# Substitutions in an antibody Fv against bacterial sulfur carrier protein ThiS

Target, ThiS: MIRVNDKFTVRWRPGMTIRDLLNELKFTFPRLVIAVNGEVIPRDDWETYELQDGDEVKVIHMTAGG

Starting Fv, numbered sequentially along each chain: VH: QVQLVQSGAEVKKPGSSVKVSCKASGGSILVLHISWVRQAPGQGLEWMGWILLFFDQRNYAQKFQGRVIITADESSNTAYMELNSLKSEDTAVYYCAKHFTIRSSPNSKRGVHILLIWGQGTMVTVSS VL: DIVLTQTPLSLPVSLGDQASISCRSSQSLVDDDGDTVLHWYLQKPGQSPKLLIYKASNRFSGVPDRFSGSGSGTDFTLKISRVEAEDLGVYFCSQNLVDNVFTFGAGTKLELK

All structures and outcomes here are model predictions, and none has been checked by experiment.

Mutant 1. VH F55K+F100K replaces two aromatics: F55 in CDR-H2 rests on target V40, and F100 in CDR-H3 lies against target D45. Following these substitutions, the Fv is predicted to bind more tightly, and this mutant becomes the current lead. K55 hydrogen-bonds to the target G38 backbone, while K100 forms a salt bridge with D45 and a hydrogen bond to T48. Lysine plausibly suits these polar partners better, though neither substitution can be credited alone.

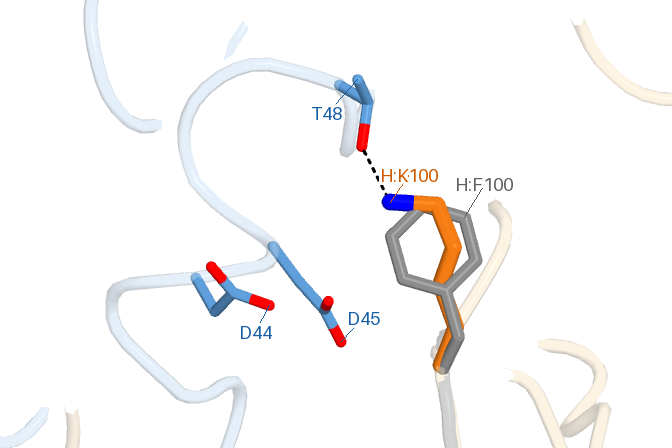
VH F100K beside target D44, D45 and T48, with the old side chain gray, the new one orange and target residues blue. These views use one predicted model apiece and draw its polar contacts as dashes; a bond that most other predictions lack is treated as absent in the text.

Mutant 2. VH L30P+R110V alters L30 in CDR-H1, which grazes target M62, and R110 in CDR-H3, which grazes E39 and Y49. In complex with ThiS, the pair is predicted to reduce affinity sharply. V110 settles against target E39, but VH V31, L52 and F54 lose their contacts with target P42, V40 and I60, respectively. Proline may distort CDR-H1 and unsettle its neighbors.

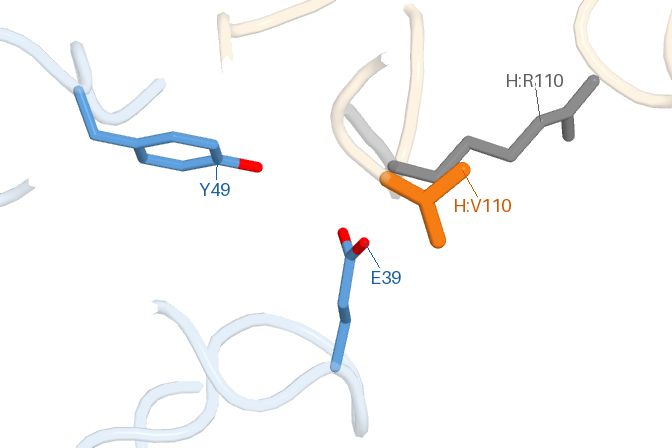
VH R110V with target E39 and Y49.

Mutant 3. VH R110V alone shortens the arginine at the edge of target E39 and Y49. If it is applied to the current lead, predicted binding stays about flat. Valine makes the same glancing contacts, so the arginine's charge seems dispensable. This points to L30P, alone or in combination, as the problem in mutant 2.

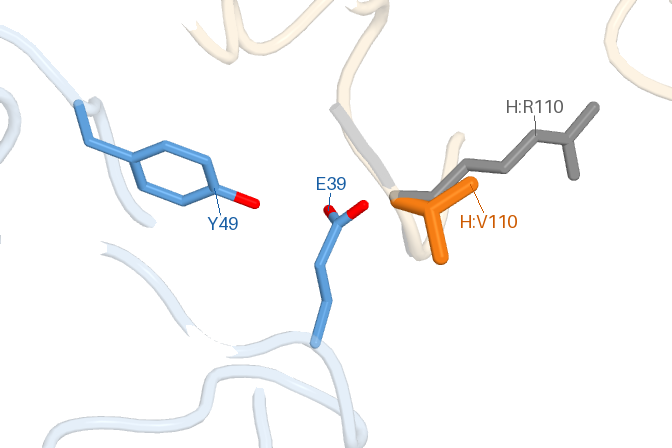
VH R110V near target E39 and Y49.

Mutant 4. VH G111Y+I117Y changes two CDR-H3 residues: G111 hydrogen-bonds through its backbone to target E39, and I117 brushes D44. Binding-wise, the mutant is predicted to be impaired. Y117 has no lasting contact, while Y111 lies against target N37, E39 and Y49 and makes new hydrogen bonds. However, the bonds from VH G111 to E39, K109 to N37 and K100 to T48 are lost. A bulky ring at 111 may displace the loop.

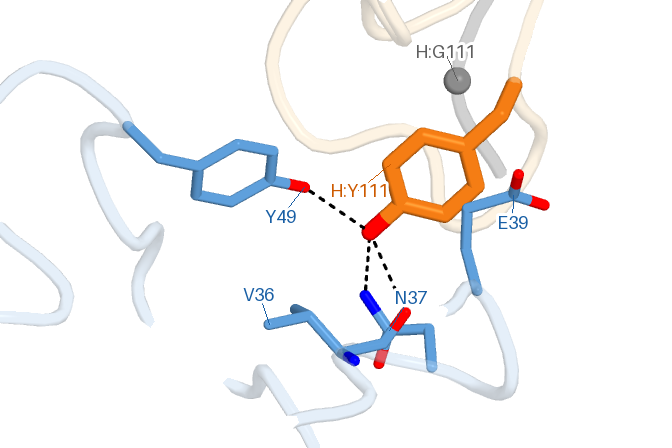
VH G111Y with target V36, N37, E39 and Y49, the old binder superposed on the new pose.

Mutant 5. VH T101I changes a CDR-H3 threonine that sits against target I41 and Y49 and bonds through its backbone to D45. The prediction is improved binding, making this the current lead. Isoleucine keeps the same partners and the backbone bond. It is β-branched like threonine but trades the hydroxyl for more hydrocarbon, which probably fits this nonpolar spot better.

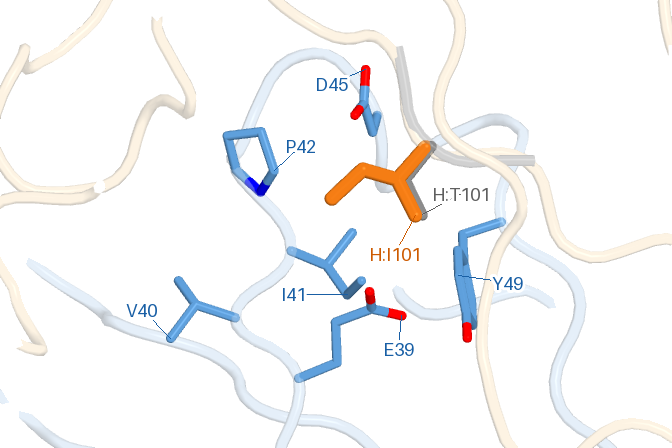
VH T101I among target E39, V40, I41, P42, D45 and Y49.

Mutant 6. VH F54L+S105N alters F54 in CDR-H2, which covers target V33, V40 and I60, and S105 in CDR-H3, which just reaches Q52. Following these substitutions, the Fv is expected to bind about as tightly as the current lead. L54 retains only V40, N105 remains marginal, and VH R110 gains a salt bridge to target E39. The changes may offset one another, or each may matter little.

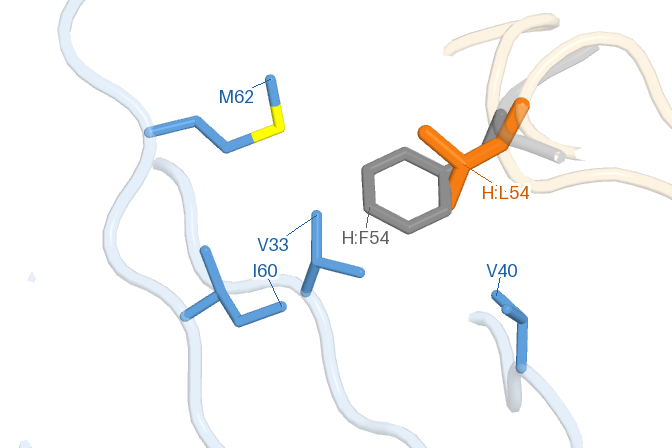
VH F54L with target V33, V40, I60 and M62.

Mutant 7. VH S104N+R110F changes S104 in CDR-H3, which has no stable target contact, and R110, which skims target E39 and Y49. In the modelled complex, the pair enhances affinity and becomes the current lead. F110 lies against target N37 and E39, while N104 only grazes E50. The ring's broader contact is a possible explanation, but the two contributions are not separated.

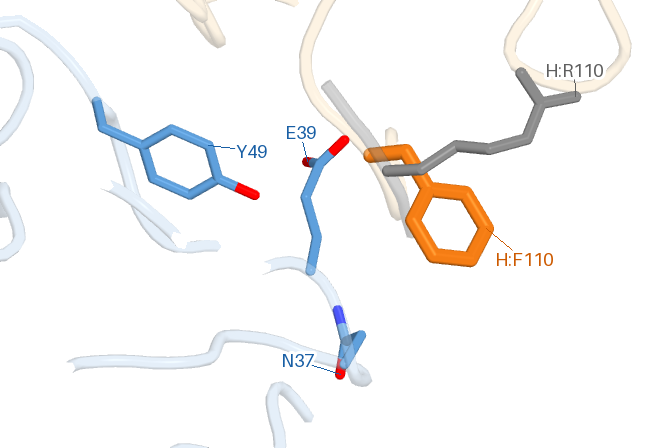
VH R110F with target N37, E39 and Y49.

Mutant 8. VH K98S replaces a lysine at the base of CDR-H3 that forms a salt bridge with target D45. If it is applied, binding is predicted to stay roughly level. Serine makes no persistent contact with ThiS. The bridge apparently adds little, perhaps because VH K100 also pairs with D45.

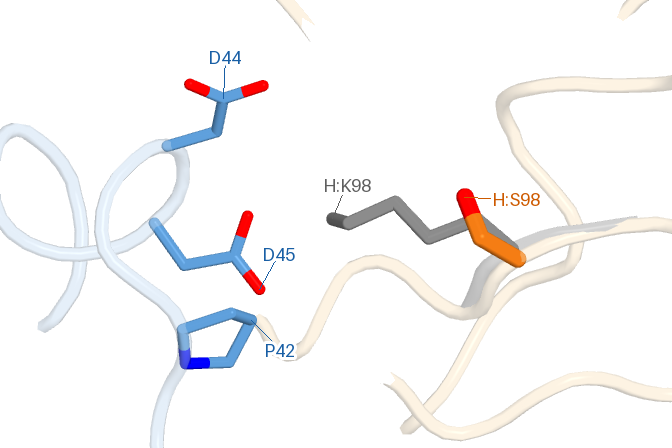
VH K98S near target P42, D44 and D45.

Mutant 9. VH K100M replaces the other lysine paired with target D45, which also contacts and hydrogen-bonds to T48. Binding-wise, the mutant is computed to be essentially unchanged. Methionine merely brushes D45. VH K98 may suffice here, or the polar bonds may barely repay the cost of shedding water. Either way, the bonds made by K100 are a doubtful explanation for mutant 1's gain.

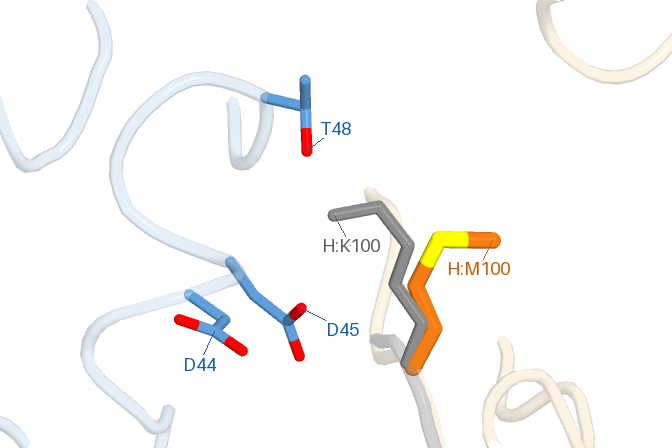
VH K100M near target D44, D45 and T48.

Mutant 10. VH V31K changes a CDR-H1 valine nestled against target V33, V40 and P42. The model calls binding weaker than for the current lead. Lysine keeps V33 and hydrogen-bonds to the target L32 backbone, but gives up V40 and P42. A long, charged side chain seems a poor replacement for a compact one on this hydrophobic patch.

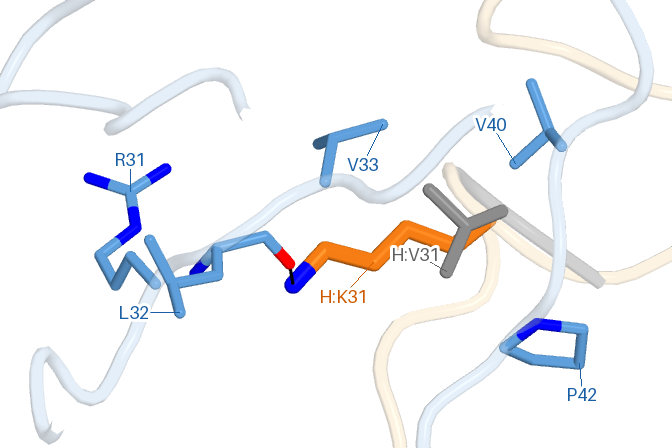
VH V31K with target R31, L32, V33, V40 and P42.

Mutant 11. VH F54L, now alone, shrinks the residue that covers target V33 and V40 in the current lead. Following this substitution, the Fv is predicted to bind about as tightly as before. Leucine loses V33 but holds V40. Together with mutant 6, this suggests that a nonpolar contact with V40 is enough and the ring is optional.

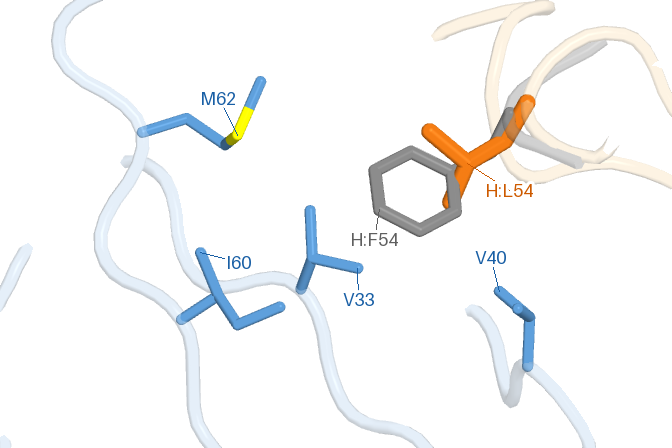
VH F54L beside target V33, V40, I60 and M62.

Mutant 12. VH R103G+G111M changes two CDR-H3 residues. R103 lies along target Y49 and Q52, forms a salt bridge with D55 and bonds backbone to backbone with E50; G111 makes its backbone bond to E39. In complex with ThiS, the pair is predicted to reduce affinity greatly. G103 retains only a faint contact with Y49. M111 meets target V36, E39 and Y49, but the backbone bond at 111 disappears, as does that from VH K109 to N37. Losing the arginine, crowding position 111, or both could be responsible.

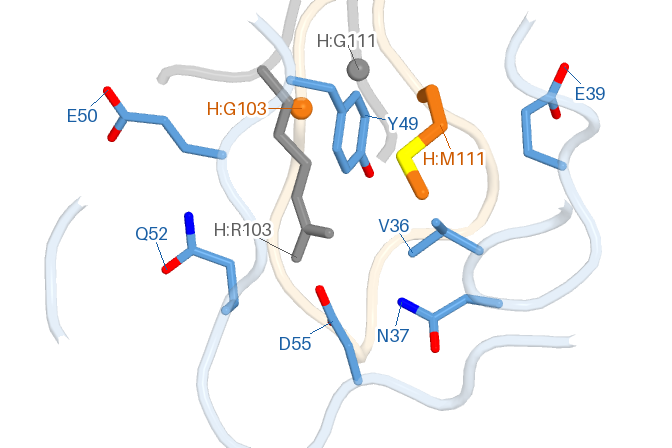
VH R103G+G111M with target V36, N37, E39, Y49, E50, Q52 and D55.

Mutant 13. VH K100R+N107R alters K100, which engages target D45 and T48, and N107 in CDR-H3, whose backbone hydrogen-bonds to Q52. If both are applied, predicted binding goes down. R100 preserves the salt bridge and the bond to T48, whereas R107 has no sustained contact. Since position 100 also tolerates methionine, N107R is the likelier cause, though it is not tested alone.

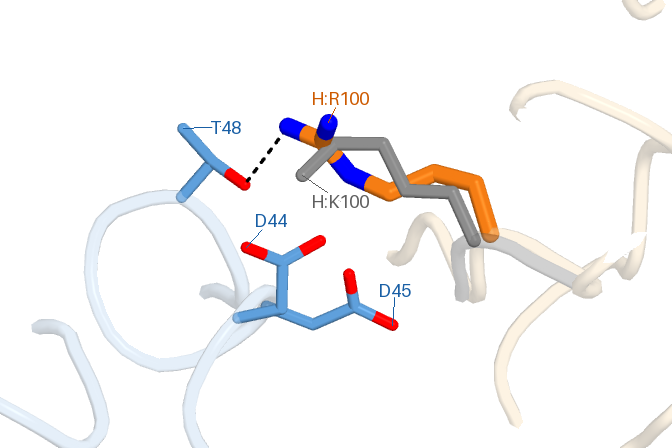
VH K100R with target D44, D45 and T48.

Mutant 14. VH S105W+N107F puts aromatics in place of S105, which grazes target Q52, and N107, with its backbone bond to Q52. Binding-wise, the mutant is expected to be impaired. W105 hardly reaches E50, and F107 lies against E50 and Q52 without the hydrogen bond. As in mutant 13, replacing N107 accompanies a loss, suggesting that asparagine supports the local loop shape, although tryptophan may also contribute.

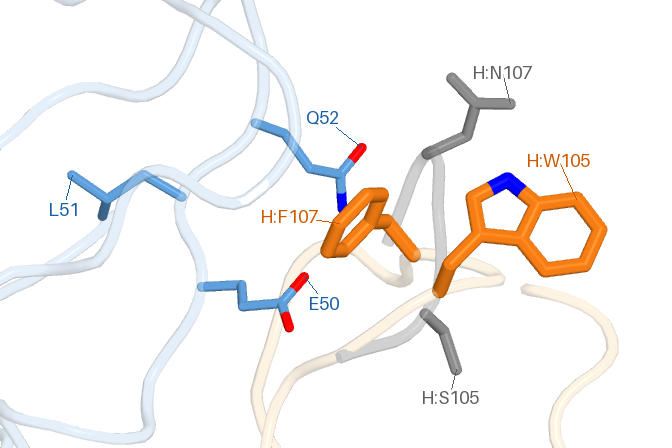
VH S105W+N107F with target E50, L51 and Q52.

Mutant 15. VH F110H swaps the ring resting on target N37 and E39 for a smaller, polar one. The computed binding is about the same as for the current lead. Histidine makes only light contact with N37, E39 and Y49. Close packing at 110 thus seems unnecessary, and the contacts leave the gain in mutant 7 unexplained.

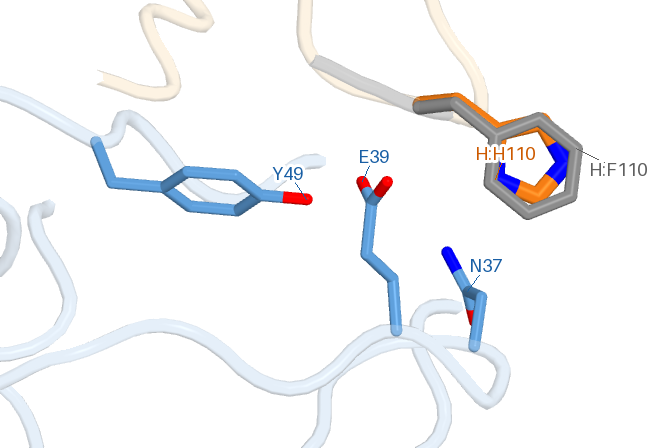
VH F110H with target N37, E39 and Y49.

Mutant 16. VH F54W+I101A enlarges F54, which covers target V33 and V40, and trims I101, which sits against I41 and Y49. Following these substitutions, the Fv is predicted to bind far less tightly. A101 keeps Y49 and the backbone bond to D45 but loses I41. W54 adds target I60, while VH L52 and K55 lose contact with V40. An underfilled site at 101 would fit with mutant 5, but crowding by tryptophan cannot be excluded.

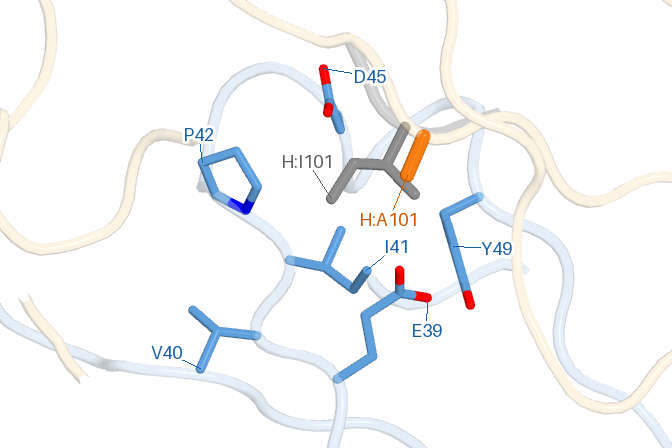
VH I101A among target E39, V40, I41, P42, D45 and Y49.

Mutant 17. VH I101Y places a large aromatic where isoleucine contacts target I41 and Y49 and makes its backbone bond to D45. In the modelled complex, this substitution strongly reduces affinity. Tyrosine touches E39, I41 and Y49, but the backbone bond is gone. So are the VH K98 bridge to D45, the K100 bond to T48 and the K55 contact with V40. The ring is probably too large for the site and pushes CDR-H3 out of position.

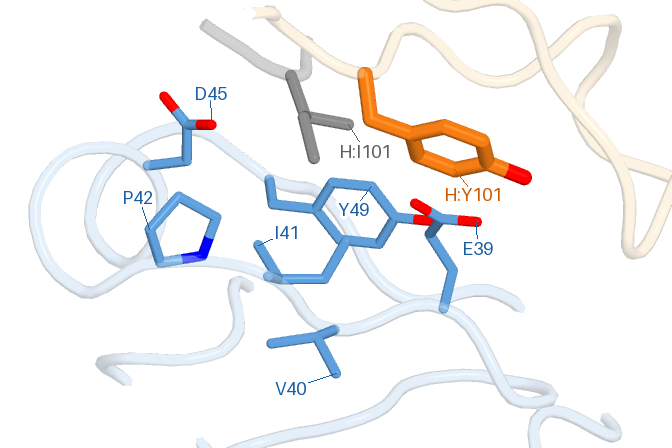
VH I101Y with target E39, V40, I41, P42, D45 and Y49.

The best design is mutant 7, carrying VH F55K+F100K+T101I+S104N+R110F with VL unchanged. It is predicted to bind far better than the starting Fv, through a confidently modelled interface formed by VH.

Final Fv: VH: QVQLVQSGAEVKKPGSSVKVSCKASGGSILVLHISWVRQAPGQGLEWMGWILLFKDQRNYAQKFQGRVIITADESSNTAYMELNSLKSEDTAVYYCAKHKIIRNSPNSKFGVHILLIWGQGTMVTVSS VL: DIVLTQTPLSLPVSLGDQASISCRSSQSLVDDDGDTVLHWYLQKPGQSPKLLIYKASNRFSGVPDRFSGSGSGTDFTLKISRVEAEDLGVYFCSQNLVDNVFTFGAGTKLELK

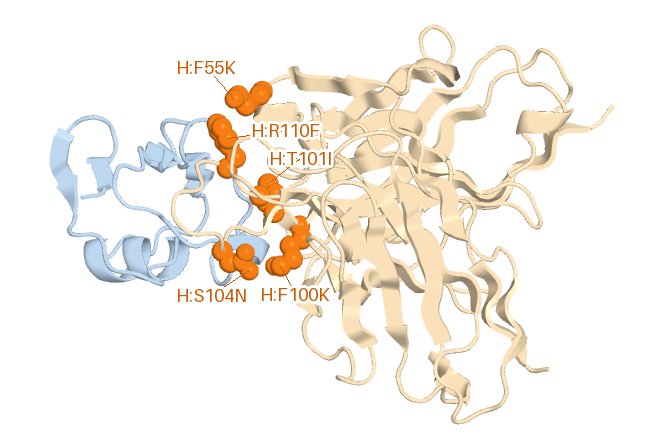
The whole final complex, with ThiS pale blue, the Fv pale orange and side chains that differ from the start as orange spheres.

The predictions favor well-fitted nonpolar side chains at two sites on ThiS. Target I41 and Y49 want a medium-sized, branched residue at VH 101, where isoleucine outperforms both threonine and tyrosine. The patch of target V33, V40 and P42 favors compact valine at VH 31 over lysine, and accepts phenylalanine or leucine at VH 54.

Around these sites, the favored designs keep VH R103 paired with target D55, and backbone hydrogen bonds from VH N107, K109 and G111 to target Q52, N37 and E39, respectively. The case for R103, N107 and G111 rests on double substitutions and is less certain. Either lysine facing target D45, VH K98 or K100, can be replaced singly, though removing both is untested, and VH 110 is permissive.

The predictions argue against charge at VH 31, a large ring at VH 101 and, more tentatively, alanine at 101, proline at 30 or bulk at 107 and 111. On this surface, extra side-chain contacts tend to bring no predicted benefit when they cost CDR-H3 its backbone hydrogen bonds.